# Shaping a nanobody against an EthD family reductase

A glutamate projects from a helix of the target, an EthD family reductase, placing a negative charge right beside a patch of leucine and valine. The starting nanobody meets both kinds of surface.

Target sequence: MKKGMIKLSVLYPNVDDATFNMDYYCDHHLPLVRSLLGDHCKGVEVEKGLAGLPPPDTPAPYIVCGHLFFDSMADLHVSVNANLEQMVGDIPNFTNVQPVVQIAEVVM

Starting nanobody sequence: QVQLQESGGGLVQAGGSLRLSCTVSGRLYNFSTMGWFRQAAGKGREFVAAMGWATGTTYHTDSVKGRFTISKDSAKNTMYLQMNSLKPEDTAVYYCAHALLALYPDLEEDYINWGQGTQVTVSS

The two are predicted to dock like this:
Amino acid sequence: MKKGMIKLSVLYPNVDDATFNMDYYCDHHLPLVRSLLGDHCKGVEVEKGLAGLPPPDTPAPYIVCGHLFFDSMADLHVSVNANLEQMVGDIPNFTNVQPVVQIAEVVM
Amino acid sequence: QVQLQESGGGLVQAGGSLRLSCTVSGRLYNFSTMGWFRQAAGKGREFVAAMGWATGTTYHTDSVKGRFTISKDSAKNTMYLQMNSLKPEDTAVYYCAHALLALYPDLEEDYINWGQGTQVTVSS
């Protein structure tokens, strides 16, 4: 993604008894999100948490991190708000975890 | 789906107090924003107050600062608007509202769920 883009991060904390259906997330949820956001969404990145620090036994702070990229804050606002209830409403279909949400600017 | 129900409206004399309640059914998230808006007869809906549901951070429009206080009871899934020193110009239908991604606390289009409203009438 390019410097100056806006990133919406949806981070799923590694809480006790967390469940996360990665196949649904990748095969159903993210396609739904991309379909709803259309051309406003310029990219998607997804990470599976591997570990936290210090080693050896610190679990990853987040089990999954999803990121959506937009050219501007205006693009994020207009596309996400129009579809947010449907996108957030799909979360129980793949996880019991309440996400942490952050909006950031890409600086490099 | 979030559903909102206001209560506590009514007729009150100028200088009086009233507390509005907004009961929430459905799931609220740590990033949810809850707000109060009002609409006087013949006017557009205007922002009154908002709070971050998890953080408890509040914001009030200037005309109600010091007189109105937004608060919550998380155990009852209920938001409140305590209205003191009421004036006739506070007469309006009061709406509670919910936003999942509010960039600004006072931007009406960020709010995606709305209650049906409760009438507040302040007589002189």

All structures and effects described here come from computation, and none has been measured in an experiment. Residues are numbered sequentially along each chain, not by an antibody scheme.

The glutamate is the target's E85. At the start it forms hydrogen bonds with the binder's Q1 and N113, while the binder's I112 rests against it. The nanobody's CDR3 loop follows the target's helical face from M73 to V88, and CDR1 reaches the target's V88, Q98, P99 and V101. Each variant is made from the working design, the best so far, and compared with it.

## CDR3 along the helical face

What happens with L to G at position 100, where the binder's leucine lies against the target's L84 and V88? The variant ranks about the same, and the working design stays. Glycine only grazes L84. Elsewhere, the binder's L101 and I112 gain contact with the target's L8 and N81 respectively, while CDR1 loses some packing and the binder's D110 loses its hydrogen bond to N81. These changes may offset one another, and the leucine side chain appears dispensable.

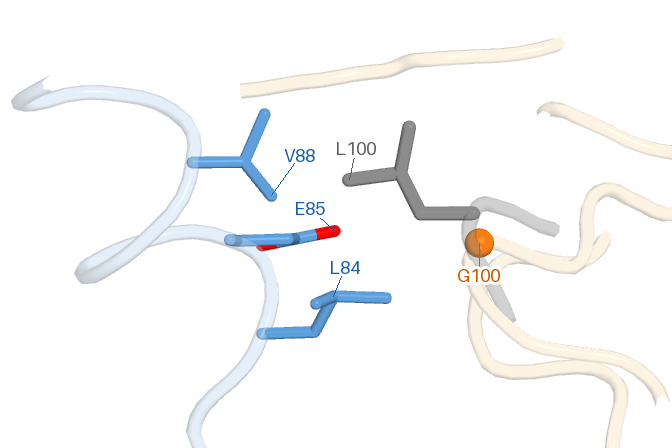
L to G at position 100, with the old side chain in gray, the new residue in orange and the target's L84, E85 and V88 in blue. Each close-up shows one of several predicted models, with close polar atoms joined by dashes; some don't hold up in repeat predictions, and the text doesn't count them.

What about R to K at position 27, L to W at position 100 and L to V at position 103 together? The arginine skims the target's P92, N96, V97 and Q98, while the binder's L100 meets L84 and V88 and its L103 meets M73 and H77. This variant outperforms the working design in silico and replaces it. Tryptophan keeps the contacts with L84 and V88 and adds a hydrogen bond to the target's E85. Valine retains M73 and H77, lysine just brushes Q98, and the binder's Y29 now reaches the target's I91. A nonpolar ring carrying an NH donor plausibly suits a greasy patch beside a glutamate, but no single mutation can take the credit.

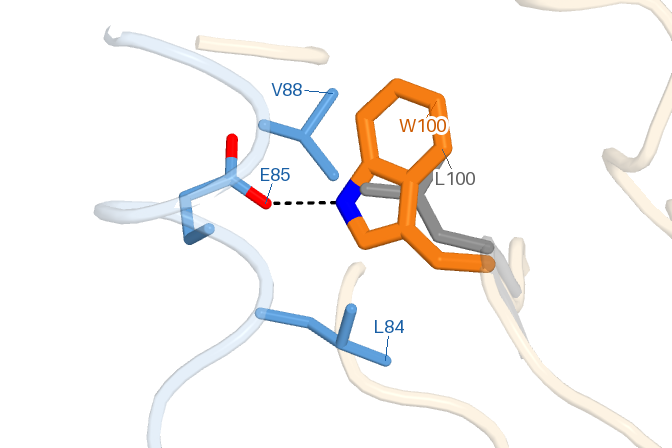
L to W at position 100, beside the target's L84, E85 and V88.

How does the design respond to W to K at position 100, L to F at position 101 and V to L at position 103? The tryptophan engages the target's L84, E85 and V88, the leucine its L8, V80, L84 and I103, and the valine its M73 and H77. Predicted affinity decreases sharply, and the mutations are dropped. No reliable binding arrangement emerges. Since position 103 merely returns to its starting residue, suspicion falls on the charge at 100 or the bulk at 101, though neither is isolated.

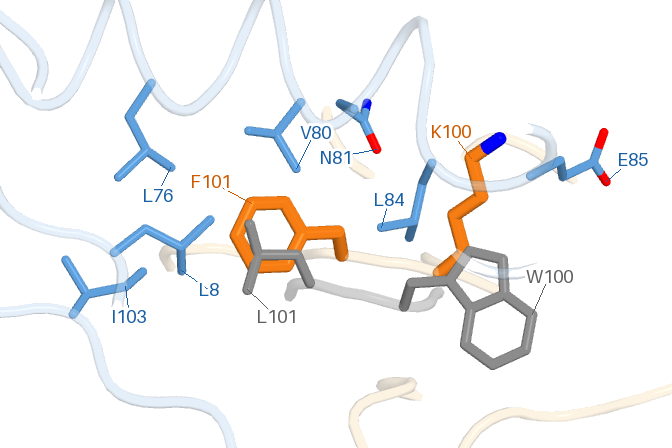
L to F at position 101 and W to K at position 100, near the target's L8, V80, L84, E85 and I103.

What comes of N to H at position 113, where the asparagine now has only a faint contact with the target's E85? The variant ranks better and becomes the working design. Histidine forms a hydrogen bond to E85, perhaps because its ring holds a donor at a more suitable distance from the carboxylate.

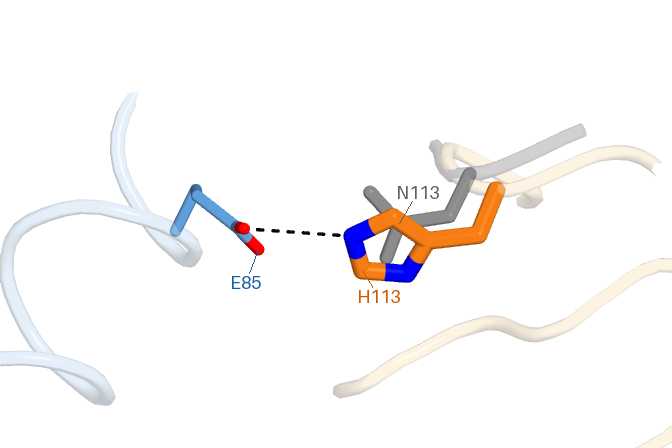
N to H at position 113, with the target's E85.

What does L to D at position 101 do, given that the leucine rests on the target's L84? It is predicted to diminish binding greatly, so leucine stays. The nanobody can no longer be placed with confidence. A likely reason is the cost of stripping water from a carboxylate to set it against a nonpolar surface.

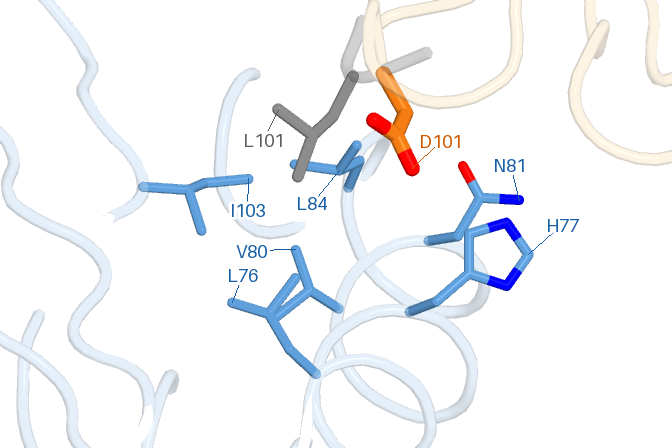
L to D at position 101, among the target's L76, V80, L84 and I103.

What follows from E to Y at position 109, whose glutamate only grazes the target's N81? The predicted effect is neutral, and the mutation is not kept. Tyrosine does lean on the target's H77, but an added contact at this edge of the interface seems to bring little.

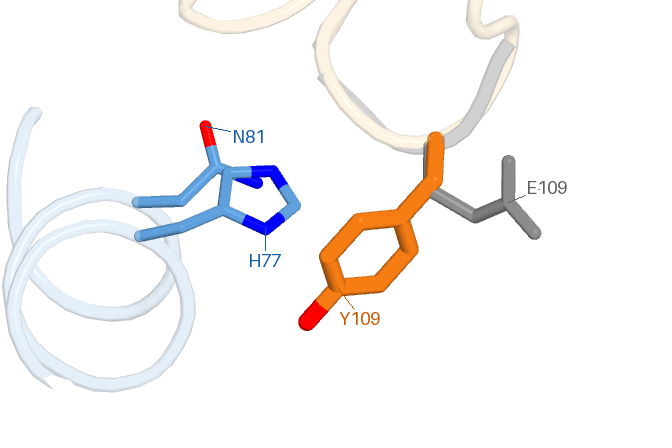
E to Y at position 109, near the target's H77 and N81.

## CDR1 and the middle of CDR3

How does L to F at position 28 fare, where the leucine's hydrogen bond to the target's Q98 runs through the backbone? Predicted affinity increases, and F28 joins the working design. Phenylalanine makes only slight contact with Q98, and the hydrogen bond is no longer seen, so the contacts do not explain the gain. The ring might help shape CDR1.

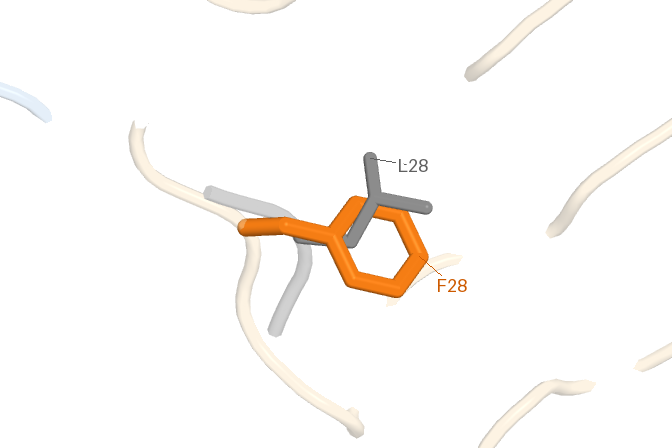
L to F at position 28, with no target residue close enough to be drawn.

What if F to L at position 31, L to G at position 101 and E to Q at position 109 are combined? The phenylalanine covers the target's V88, P99 and V101. The leucine touches the target's L84 and has a backbone hydrogen bond to N81, while the glutamate has no lasting partner. The variant ranks far worse and is set aside. With no dependable model of the complex, the cause is uncertain, but removing nonpolar surface from both loops is a reasonable guess.

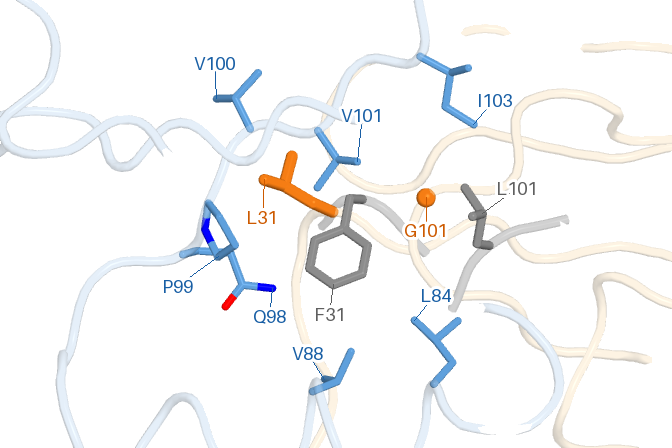
F to L at position 31 and L to G at position 101, with the target's L84, V88, P99 and V101.

And L to H at position 101 alone, replacing the leucine that meets the target's N81 and L84? The predicted effect is strongly negative, and the working design is unchanged. No trustworthy bound position is found. Histidine is not much larger than leucine but is far more polar, which suggests, as aspartate does, that this spot prefers a hydrophobic side chain.

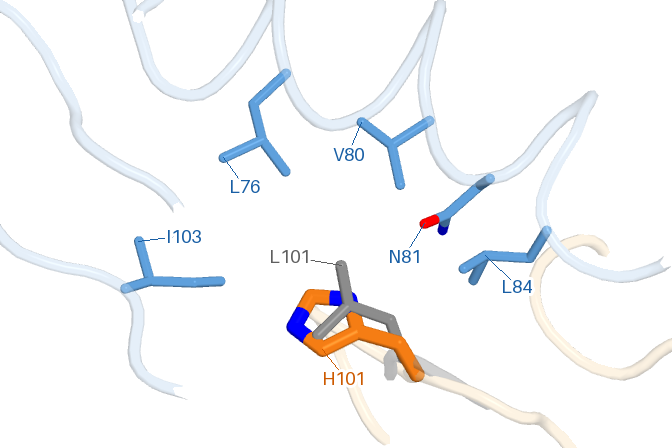
L to H at position 101, among the target's L76, V80, N81, L84 and I103.

What results from Y to G at position 29, L to F at position 101 and D to P at position 110? The tyrosine spans the target's V88, I91, Q98 and P99, and the leucine meets its N81 and L84. The aspartate lies against the target's H77 and hydrogen bonds to both H77 and N81. The variant underperforms in silico and is not adopted.

The nanobody shifts on the target. Its F101 contacts the target's L76, H77, V80, N81 and I103, its P110 touches H77, and its W100 settles against N81 and E85, with each making a backbone hydrogen bond to N81. In CDR1, however, G29 holds nothing steadily, N30 loses its backbone bond to the target's Q98, and F31 leaves the target's V88 and P99. Phenylalanine can evidently be accommodated at 101 in this setting, but the new CDR3 contacts appear not to repay the losses.

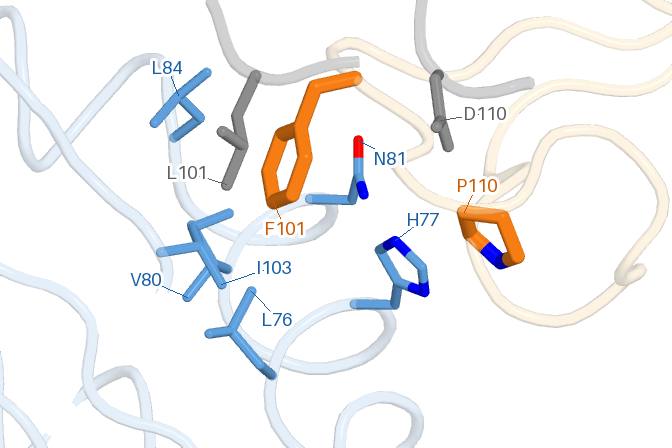
L to F at position 101 and D to P at position 110, with the target's L76, H77, V80, N81 and I103.

What is the effect of F to E at position 28, where the ring merely brushes the target's Q98? Predicted affinity decreases steeply, so F28 remains. The complex cannot be modelled confidently, and so light a contact does not account for that. Because leucine and phenylalanine both support a bound model, a hydrophobic residue here may brace the loop itself.

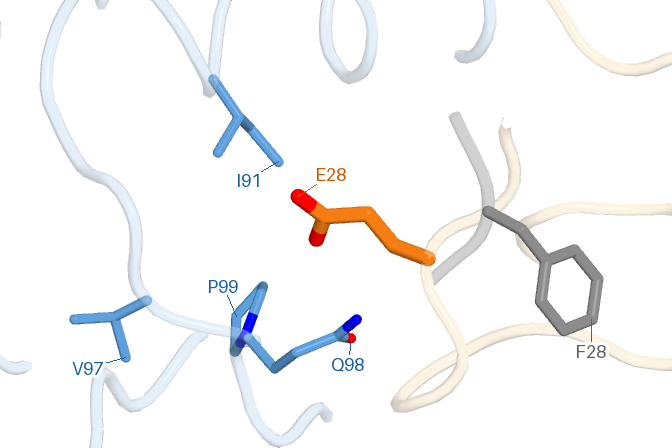
F to E at position 28, laid onto the earlier design's pose near the target's I91, V97, Q98 and P99.

How about Y to A at position 29, L to I at position 101 and Y to Q at position 104? The binder's Y29 lies across the target's V88, I91, Q98 and P99, its L101 meets N81 and L84, and its Y104 skims M73 and H77. The variant underperforms by a wide margin in silico and is discarded. It yields no convincing placement. Losing the broad ring at 29 could be responsible, but so could either CDR3 mutation.

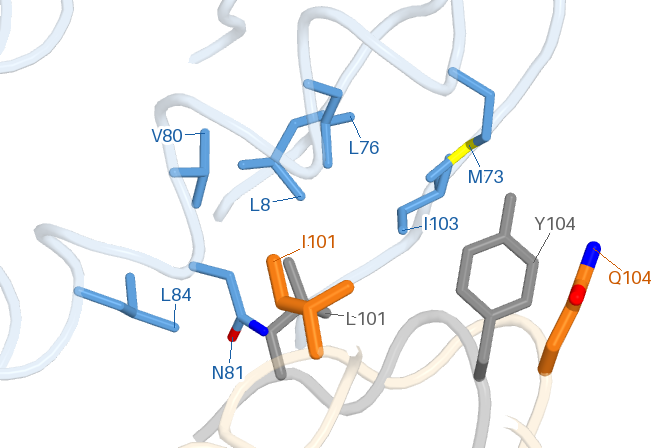
L to I at position 101 and Y to Q at position 104, near the target's M73, V80, N81 and L84.

What does F to Y at position 31 bring, where the ring sits on the target's V88, P99 and V101? The variant ranks far worse, and phenylalanine is retained. Although only a hydroxyl is added, the bound arrangement becomes uncertain. The ring probably occupies a snug, nonpolar space with no room or partner for a polar tip.

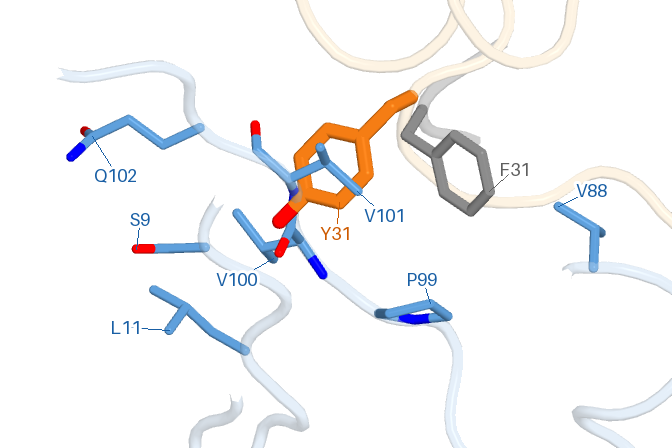
F to Y at position 31, laid onto the earlier design's pose beside the target's S9, L11, V88, P99 and V101.

Where do Y to R at position 29, S to N at position 32 and V to I at position 103 lead? The tyrosine covers the target's V88, I91, Q98 and P99, the serine has no stable contact, and the valine touches the target's M73 and H77. The combination is predicted to diminish binding severely and is left behind. No reliable complex is available to inspect. Every variant that replaces the binder's Y29 ranks lower, which hints that its ring matters, although other mutations always accompany the change.

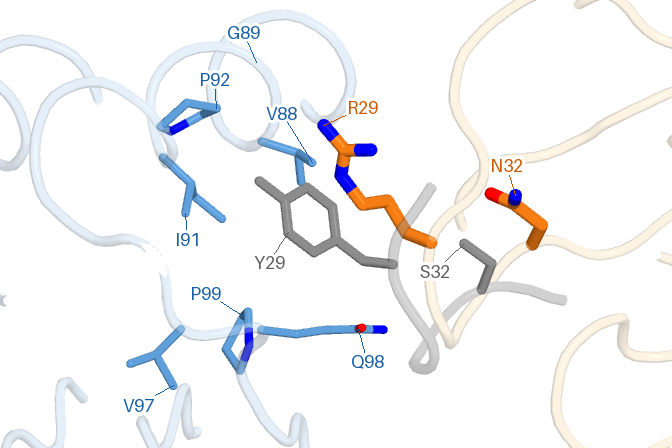
Y to R at position 29 and S to N at position 32, with the target's V88, I91, Q98 and P99.

## CDR3 near the target's M73 and H77

What happens with V to T at position 103, Y to F at position 104 and I to S at position 112? The valine rests on the target's M73 and H77, the tyrosine lightly touches both, and the isoleucine lies against the target's E85. The predicted effect is strongly negative, and none of the mutations is kept. Threonine preserves the valine's contacts, but phenylalanine has no consistent contact and serine hardly reaches E85. Lost packing at 112, the missing hydroxyl at 104 or added polarity at 103 could each contribute.

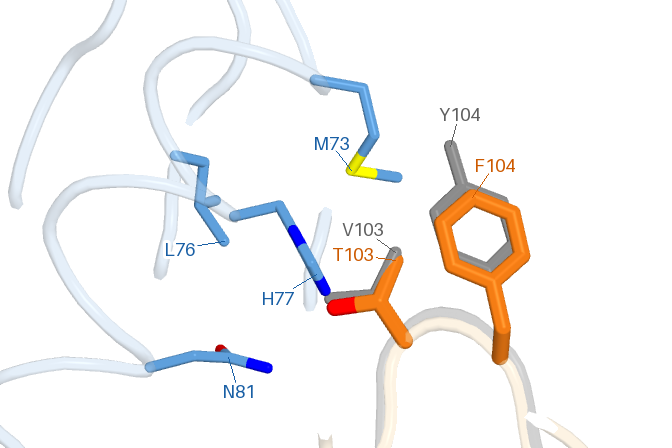
V to T at position 103 and Y to F at position 104, near the target's M73, L76, H77 and N81.

What about Y to N at position 104 by itself, where the tyrosine just grazes the target's M73 and H77? The variant ranks far worse, so tyrosine stays. Asparagine finds no steady partner, and the binder's neighbouring V103 loses its contact with M73. Tyrosine may therefore act indirectly, holding this part of CDR3 in position.

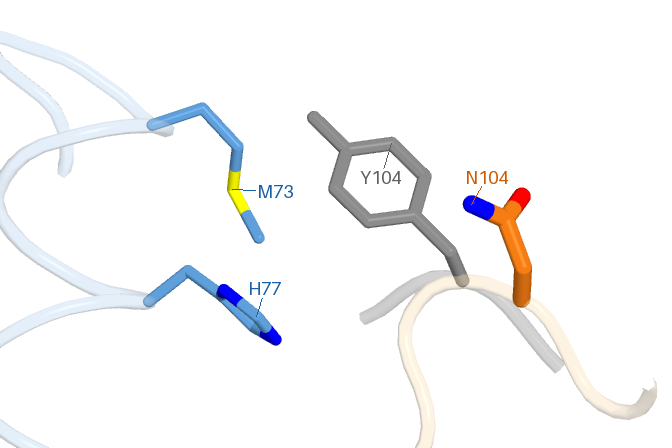
Y to N at position 104, with the target's M73 and H77.

## The interface as a whole

The best design carries R to K at position 27, L to F at position 28, L to W at position 100, L to V at position 103 and N to H at position 113. It ranks far better than the starting nanobody, and its interface is predicted with moderate confidence.

Final sequence: QVQLQESGGGLVQAGGSLRLSCTVSGKFYNFSTMGWFRQAAGKGREFVAAMGWATGTTYHTDSVKGRFTISKDSAKNTMYLQMNSLKPEDTAVYYCAHAWLAVYPDLEEDYIHWGQGTQVTVSS

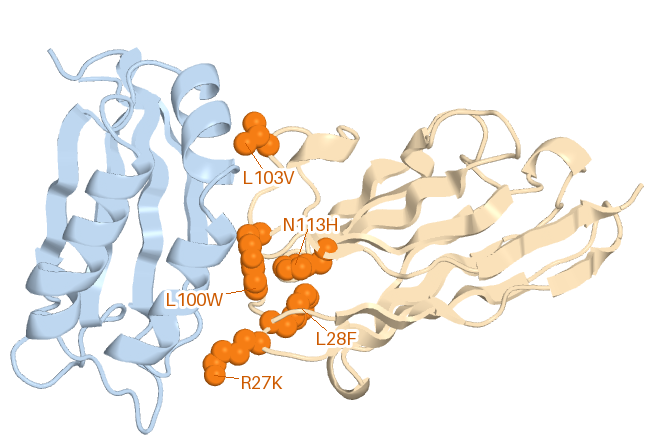
The final complex, with the target in pale blue, the binder in pale orange and the side chains that differ from the start as orange spheres.

What does this target want from a binder? The predictions favor hydrophobic side chains across the site, with hydrogen bonding partners for its polar residues. In CDR1, that means Y29 over the target's V88, I91, Q98 and P99, N30 beside Q98, and an unsubstituted F31 ring against V88, P99 and V101. In CDR3, it means L101 on the target's L84 and V103 on M73 and H77, with the binder's D110 bonding to H77 and N81. Around the target's E85, the favored design offers donors from Q1, W100 and H113 and packing from I112, although only the histidine's benefit is shown in isolation.

The predictions also favor phenylalanine at binder position 28 and tyrosine at 104, even though both scarcely meet the target. They argue against charged or polar residues at 101, a hydroxyl on the ring at 31, an acid at 28 and a small amide at 104, and, more tentatively, against giving up CDR1 contacts to gain others in CDR3.